# Reading a Binder Interface on an ECF Sigma Factor

The target is an RNA polymerase sigma-70 factor of the ECF subfamily, from Amycolatopsis.

Target sequence: MTAAGMFGRDGSSATAGRARSTNGRFTGDDLDRLVRAAGQDDQAAVARLVHVLRLVVARYCRALLGGRDLAYLSADDVAQNVCAAVLRALPGHRDRGGSFLHLVHEIAADKVADACRIVAGDRFGTGTGQPAALSRLAPLQREILALRIVVGLSVGETAEMLAIPAADVRAIQHRALAELREALRDRDC

Starting binder, the first working design: MKYSIEELEYILEELFFGKKSPKEKKKLLKRYEEVLKAYKKENPEEYDENIQERFNLIKEVFK

The two are predicted to dock like this:
């Protein structure tokens, strides 16, 4: 029915051919295999994982931090901190198992939330720098649109990352798109 | 210069988060479409259903 279930399959899924992305985000059809190899000190796997991770994490951080103008903290700095933290978490993740994309999301969301608190300036009393149209969306709606559109994750990858059913991703995305379209059309100031 | 993923990502960030007028965003959307078509020709192995779905979502937002 959908191609999303081909990731993580064993057997002949690799023979399905061109499911992988060649733009540096994936080296094959099985991210879990790459993560396992990296957790076993395969240096080539670590390097490949870092490359893919940096691309995804940088887009995520830029999408959620946006154009916030905080001279001491850039989205790229936050992304570097996320990647370092993910690498440190690999041994524990190997032992516990679970979804790697979900682990990445937990760490990235935490680091972004910390950055947002600094930018929001509990000590300065300023609001966020988010565009007004996005501020109308619920946090999960914003996150789904960021993951699907700005980061470019599939529905399945987004569902795995957020730990919610794919059907919920589709439904929330649909509502979020409608709200975003109205917000963008209604701006006249 | 050649069309690249970085250019697509830059345009998308301007479309989604930028403070451009609706008229300027329509020009950026047209530019994004042109860059994507060129990218597809140069990188046919990298153009897949996910990239197409992403493009359709972007178009839906900025009609």
């Amino acid at each position: 029915m959908t191609a999303a279930g081909m990731f993580g399959r064993d057997g002949s899924s690799a023979t399905a051919g061109r499911a992988r992305s060649t733009n540096g985000r994936f080296t094959g059809d099985d991210l879990d295999r790459l993560v396992r190899a990296a957790g076993q000190d395969d240096q080539a796997a670590v390097a490949r994982l870092v490359h893919v991770l940096r691309l995804v994490v940088a887009r995520y951080c830029r999408a959620l931090l946006g154009g916030r103008d905080l001279a001491y903290l850039s989205a790229d700095d936050v992304a570097q901190n996320v990647c370092a933290a993910v690498l440190r978490a690999l041994p524990g993740h190997r032992d516990r198992g679970g979804s790697f994309l979900h682990l990445v999301h937990e760490i990235a969301a935490d680091k972004v939330a910390d950055a947002c608190r600094i930018v929001a300036g509990d000590r300065f009393g300023t609001g966020t720098g988010q565009p007004a149209a996005l501020s109308r969306l619920a946090p999960l709606q914003r996150e789904i649109l960021a993951l699907r559109i700005v980061v470019g994750l599939s529905v399945g990858e987004t569902a795995e990352m957020l730990a919610i059913p794919a059907a919920d991703v589709r439904a929330i995305q649909h509502r979020a798109l409608a709200e975003l379209r109205e917000a963008l059309r209604d701006r006249d100031c | 210069m050649k069309y690249s993923i970085e250019e697509l990502e830059y345009i998308l960030e301007e479309l989604f988060f930028g403070k451009k007028s609706p008229k300027e965003k329509k020009k950026l959307l047209k530019r994004y479409e042109e860059v994507l078509k060129a990218y597809k020709k140069e990188n046919p192995e990298e153009y897949d259903e996910n990239i197409q779905e992403r493009f359709n979502l972007i178009k839906e937002v900025f009609k």

Nobody measured binding here: the structures and the effects of every substitution are a structure prediction model's output.

## 1. L12Y and E13L

Both substitutions sat side by side on the binder's helix 1. This mutant was a poorer predicted binder, so the working design stayed as it was. L12 had only grazed the target's I149, while E13 had formed a salt bridge with the target's R62. The model found no reliable placement for the mutant, so its new contacts can't be read. Replacing an acid that faced an arginine with a nonpolar leucine probably hurt, though L12Y may have contributed.

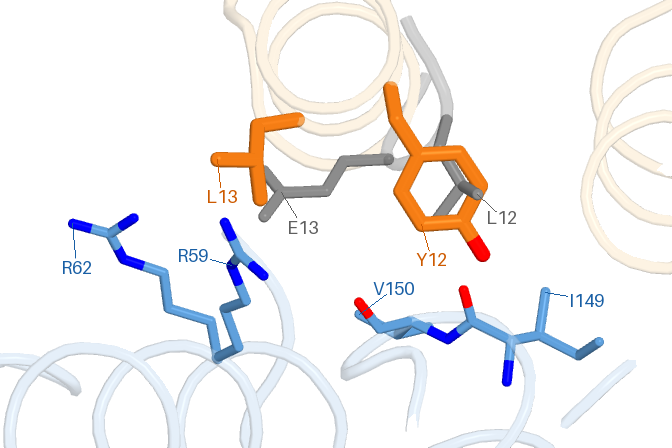
L12Y and E13L near the target's R59, R62, I149 and V150, with old side chains in gray, new ones in orange and the target in blue. The close-ups each come from a single predicted structure, whose polar contacts are dashed; the text goes by what most predictions agree on, which may be fewer bonds.

## 2. K19D and K25R

K19 lay in the loop after helix 1, and K25 on helix 2. With both changed, the mutant was a better predicted binder and became the working design. Neither lysine had held a steady contact. D19 formed a salt bridge with the target's R187, and the binder's R25 formed one with D188, despite sitting close to the like-charged R187. The new charge pairs probably helped, but the pair can't be split, and the binder also shifted its pose.

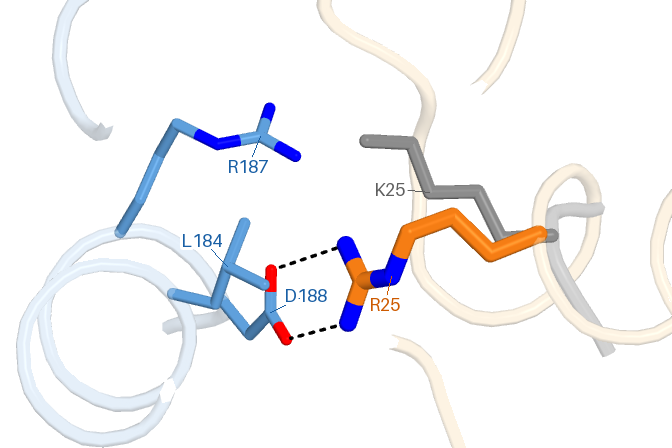
K25R beside the target's L184, R187 and D188.

## 3. E9N and P22K

E9N fell on helix 1 and P22K on helix 2. The result was a better predicted binder, and both substitutions were carried forward. E9 had packed against the target's R59 and formed a salt bridge with it; N9 kept the packing but lost the charge pair. K22 still packed against D188, as P22 had. A positive lysine near that acid may have outweighed the loss at position 9, but nothing here separates the two.

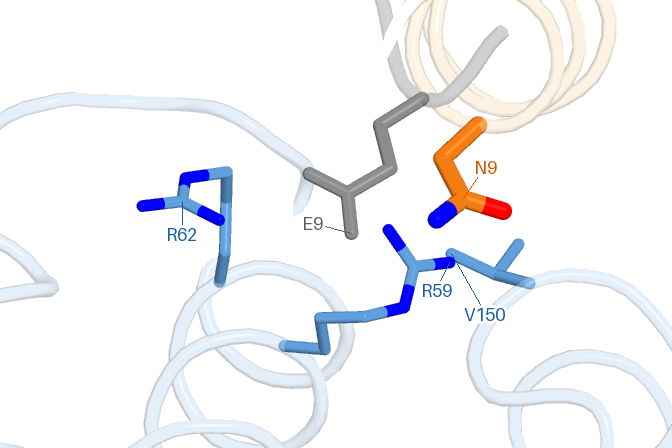
E9N near the target's R59, R62 and V150.

## 4. I5K and K63S

These substitutions were at opposite ends of the binder: I5 at the start of helix 1, K63 in the tail. As a predicted binder, the mutant was level with the working design, which was kept. I5 had only brushed the target's N23, and K5 touched nothing steadily. Position 63 made no steady contact before or after. With so little at stake at either site, a neutral result is unsurprising.

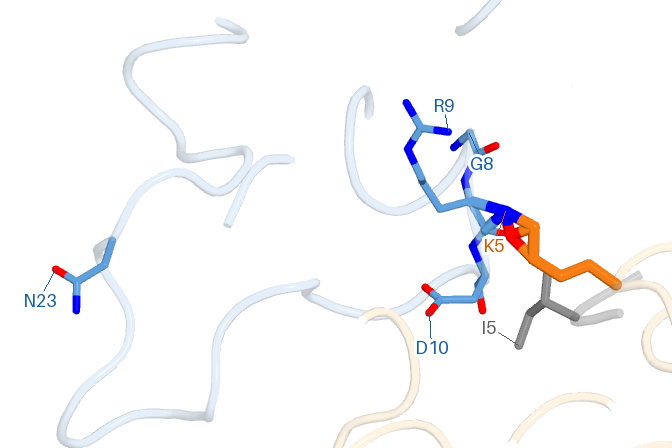
I5K near the target's G8, R9, D10 and N23.

## 5. K20L and L57K

K20 was in the loop before helix 2, and L57 on helix 3. Together the changes gave a poorer predicted binder, and the working design was retained. The hydrogen bond from position 20 to the target's R187 survived, since the binder's backbone makes it. L57 had packed on I149; K57 packed on L177 instead and came close to R148, another positive charge. That repulsion is a likely cost, although K20L was also present.

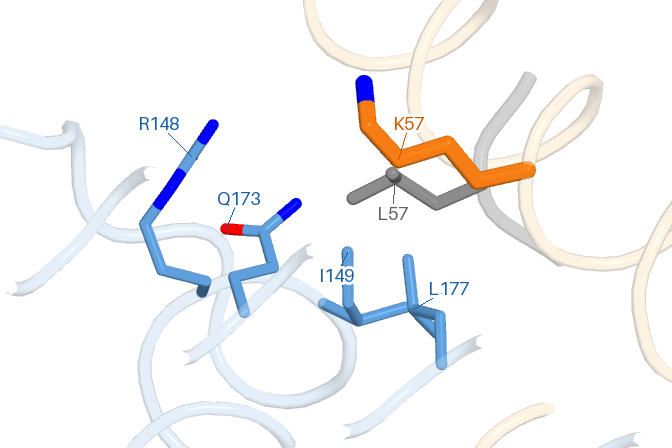
L57K among the target's R148, I149, Q173 and L177.

## 6. F17G and Y47F

F17 sat near the end of helix 1, and Y47 in the loop before helix 3. This mutant, too, was a poorer predicted binder and was not carried forward. F17 had packed on the target's A63, G66, G67, L134 and V150, whereas G17 merely brushed P131. Position 47 had no steady contact either way. Losing a large nonpolar side chain probably cost more than the new packing of L12 and I58 on I149 returned.

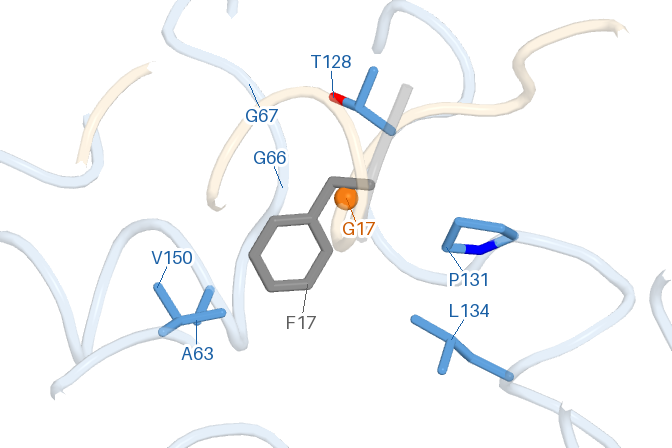
F17G near the target's A63, G66, G67, T128, P131, L134 and V150.

## 7. I5K and E45D

I5K returned, this time with E45D in the loop before helix 3. There was no real change in predicted binding, and the working design stood. K5 again lost the faint touch on the target's N23, and D45 lost an equally faint one on A19. The pose shifted and E13 no longer packed on R62, yet the prediction held steady. Both substituted positions had little contact to lose.

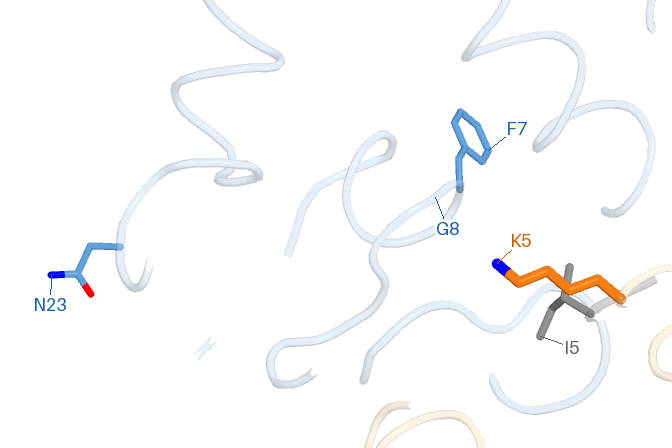
I5K near the target's F7, G8 and N23.

## 8. Y10D, G18K and L57K

Y10D was on helix 1, G18K in the loop after it and L57K on helix 3. The trio was about as good a predicted binder as the working design, which was not replaced. D10 gained a salt bridge with the target's R59, and the binder's E6 gained salt bridges with R59 and the target's R25. Against that, F16 lost its packing on L134, A146 and V150, and K57 lost L57's hold on I149. New charge pairs may have balanced lost nonpolar contact.

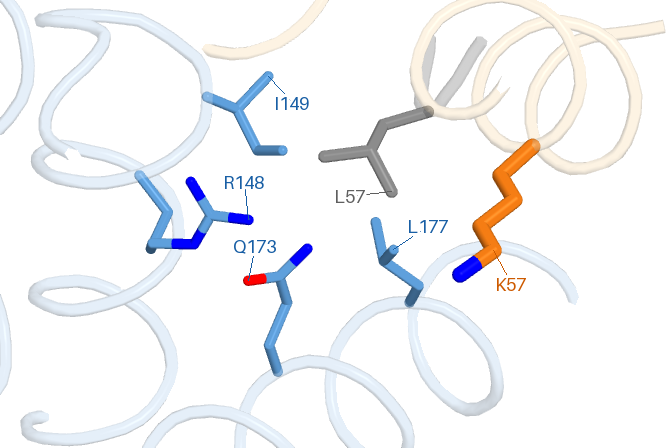
L57K among the target's R148, I149, Q173 and L177.

## 9. F16E, E45Q and V61I

F16 was on helix 1, E45 in a loop and V61 on helix 3. This was a far poorer predicted binder, and the working design remained. F16 had packed into a nonpolar patch of the target: L134, L145, A146 and V150. V61 had packed on L177, L180 and R181, while E45 only grazed A19. The model gave no trustworthy pose for the mutant. A charged glutamate is a poor match for such a patch, which makes F16E the likeliest cause, though not an isolated one.

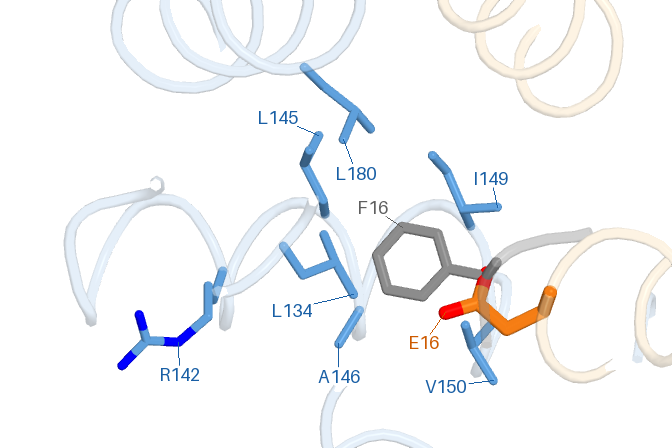
F16E near the target's L134, R142, L145, A146, I149, V150 and L180.

## 10. S4L and L57K

S4 was in the loop leading into helix 1; L57 was on helix 3. The pair made a poorer predicted binder, leaving the working design in place. Position 4 had no steady contact before or after. K57 again gave up I149, packed on L177 and came near the like-charged R148, as it had alongside K20L. Repulsion there is again a plausible reason, though several contacts on helix 1 moved as well.

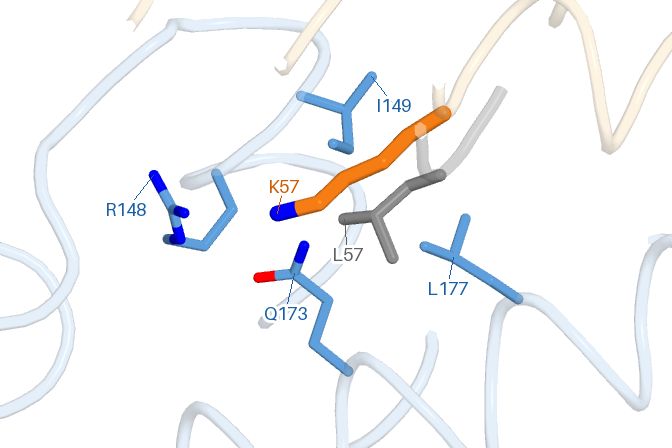
L57K beside the target's R148, I149, Q173 and L177.

## 11. D48N, E60D and F62I

D48 was in the loop before helix 3, and the other two positions were on that helix. Predicted binding stayed about the same, and the working design was kept. D48 lost its salt bridge with the target's R25, and D60, one carbon shorter than glutamate, only grazed R181, where E60 had packed and formed a salt bridge. I62 still packed on L184. New packing by I5, L57 and I58 may have made up the difference.

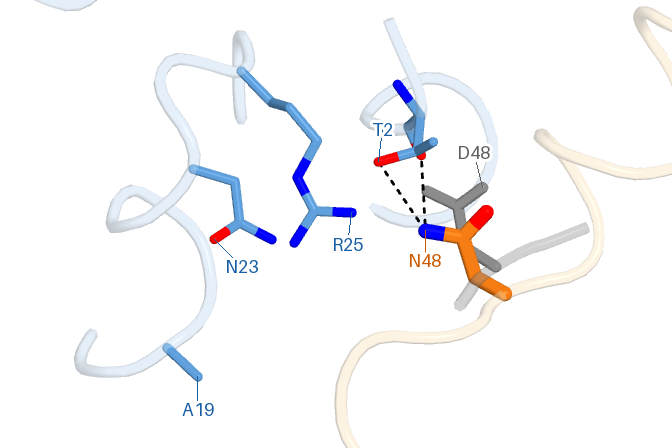
D48N near the target's T2, A19, N23 and R25.

## 12. R25V and E45H

R25 was on helix 2, and E45 in the loop before helix 3. The mutant was neither better nor poorer as a predicted binder, and the working design was unchanged. V25 lost the salt bridge with the target's D188, but also the arginine's closeness to the like-charged R187. Those two effects may have cancelled. H45 lost only a faint touch on A19.

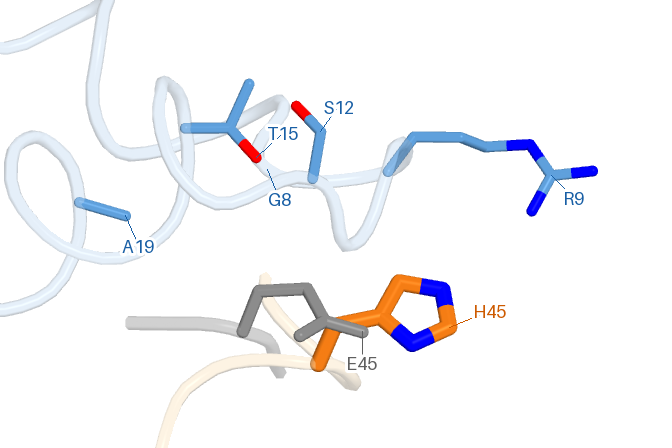
E45H near the target's G8, R9, S12, T15 and A19.

## 13. Y10D and K63S

Helix 1 took Y10D again, paired with K63S in the tail. Predicted binding was essentially unaltered, so the working design held. Neither new side chain made a steady contact; here D10 did not reach the target's R59. The only gain was L12 packing on I149. An acid with no partner would be expected to add little.

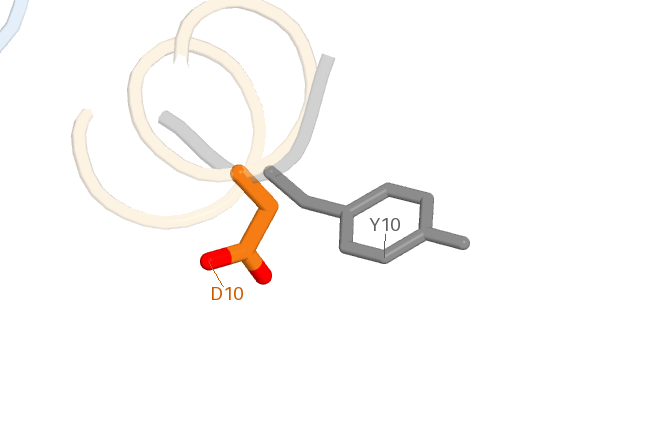
Y10D, with no target residue close enough to be drawn.

## 14. E13W, F16I and R54M

E13 and F16 were on helix 1, and R54 on helix 3. This mutant was a far poorer predicted binder and was dropped. E13 had formed salt bridges with the target's R59 and R62; W13 packed on G66 and V150 instead, with a hydrogen bond to R62's backbone. I16 kept only I149, losing F16's packing on L134, L145, A146 and V150. M54 lost R54's side-chain hydrogen bond to I149's backbone. Lost charge pairing and lost nonpolar contact probably both mattered, in unknown shares.

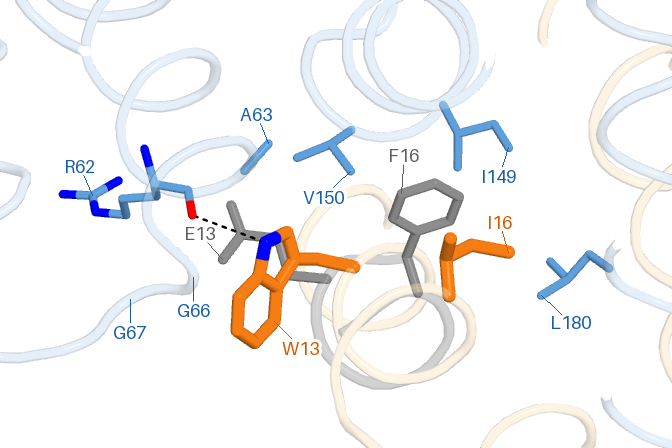
F16I and E13W near the target's R62, A63, G66, G67, I149, V150 and L180.

## 15. Y10D and F17G

Both substitutions were on helix 1, and each had been tried before with a different partner. Together they gave a better predicted binder, which became the working design. G17 again lost nearly all of F17's packing. This time, though, D10 and the binder's E6 both formed salt bridges with the target's R59, and the backbones of E6 and N9 added hydrogen bonds to it. Those acid–arginine pairs may have repaid the lost nonpolar contact.

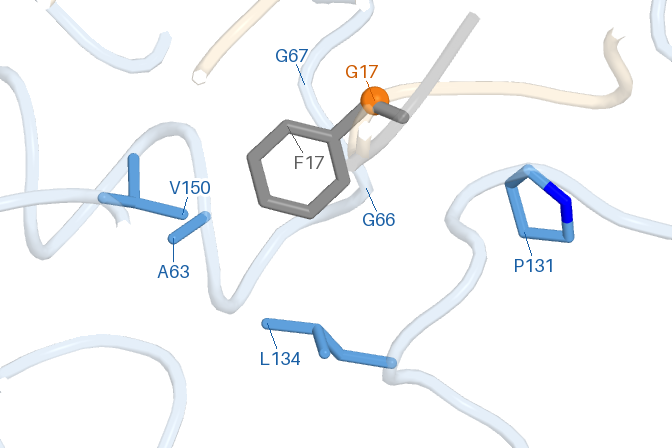
F17G near the target's A63, G66, G67, P131, L134 and V150.

## 16. I58L, E60K and F62H

All three substitutions lay on helix 3. The outcome was a far poorer predicted binder, and the working design stayed. L58 still packed on the target's I149 and H62 on L184. E60 had made a backbone hydrogen bond to R181, which K60 barely touched. Putting a positive lysine beside a positive arginine is the clearest likely fault, but the three changes came together.

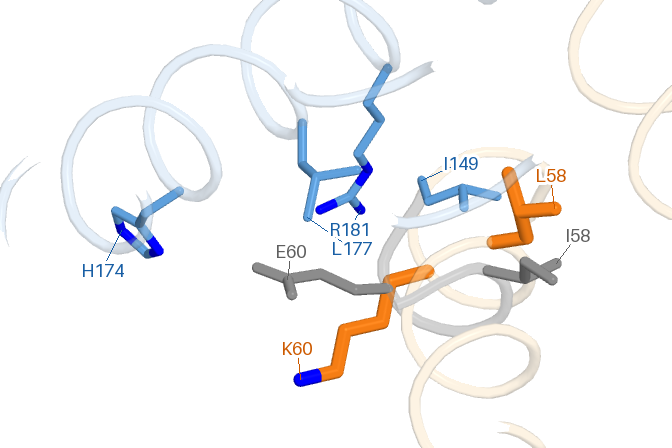
E60K and I58L near the target's I149, H174, L177 and R181.

## 17. G18K, L36V and I58V

G18 was in the loop after helix 1, L36 on helix 2 and I58 on helix 3. This was a better predicted binder, and all three substitutions were carried forward. The contacts don't explain why. K18 only grazed the target's A132 and A133, position 36 touched nothing steadily, and V58 had a weaker hold on I149 than I58. L12 did gain packing on I149, but several hydrogen bonds disappeared.

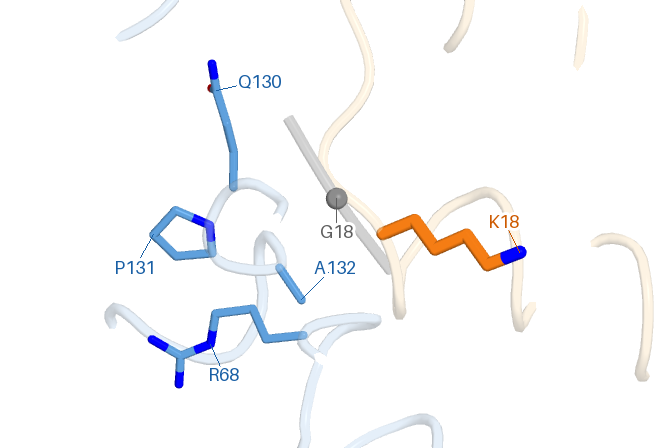
G18K near the target's R68, Q130, P131 and A132.

## 18. Y3T and L12I

Y3 was in the loop before helix 1, and L12 on the helix. The mutant was a poorer predicted binder, so the working design survived. Position 3 made no steady contact. I12 packed on the target's I149 and also V150, but E6 and D10 lost their salt bridges with R59. That lost charge pairing probably outweighed the extra packing.

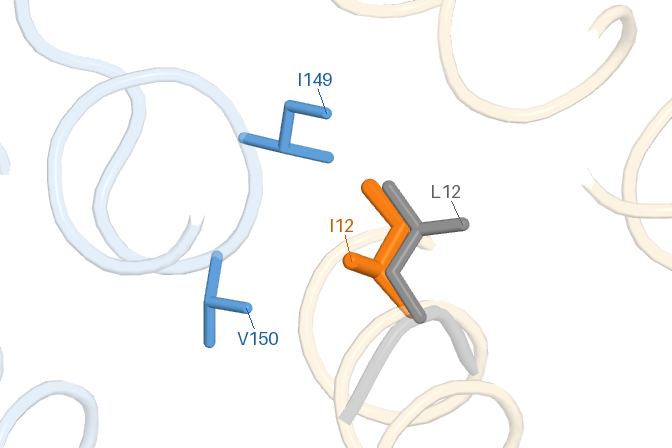
L12I near the target's I149 and V150.

## The overall best

The best design was the mutant from trial 17, a far better predicted binder than the starting design.

Best design: MKYSIEELNDILEELFGKDKSKKERKKLLKRYEEVVKAYKKENPEEYDENIQERFNLVKEVFK

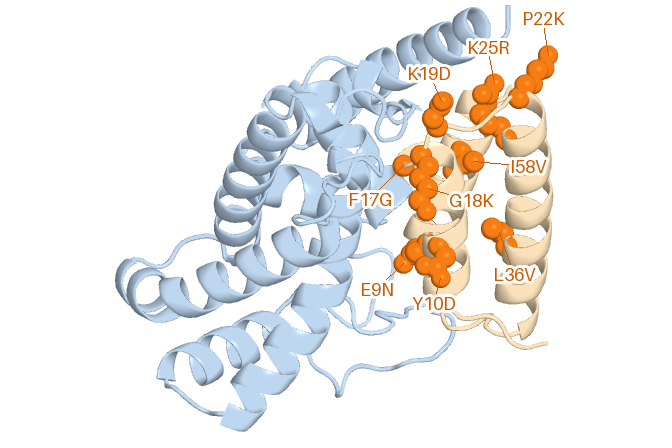
The whole final complex, with the target in pale blue, the binder in pale orange and side chains that differ from the start as orange spheres.

## What this target wants from a binder

The predictions favor acids on helix 1 facing the target's R59 and R62. E13 pairs with both, and both mutants that replaced it were poorer, though never through that change alone. E6 and D10 add pairs with R59. D10 seems useful only when it reaches that arginine and the rest of the helix settles well.

Between those acids, the helix needs nonpolar side chains. F16 covers L134, I149 and L180; glutamate and isoleucine there both appeared in far poorer mutants, so a large aromatic looks safest. Leucine at position 12 also looks worth keeping. Position 17 depends on context: glycine accompanied a poorer result once and a better one once.

On helix 3, L57 is best left nonpolar. Lysine there came with poorer predictions twice, when it neared R148, and with no change once, when it did not. E53 pairs with R148, and R54's side chain holds I149's backbone. E60 suits R181: aspartate was tolerated in its trio, while lysine appeared in a far poorer one. V61 and F62 supply packing on L180 and L184.

Around helix 2, D19 pairs with R187, while K22 and R25 sit by D188. R25 seems helpful rather than essential, since the mutant with valine there held level.

The main things to avoid are positive charge beside R148 or R181, and a charged side chain in the nonpolar patch under F16. Positions 5 and 63 look more forgiving, as their substitutions changed little.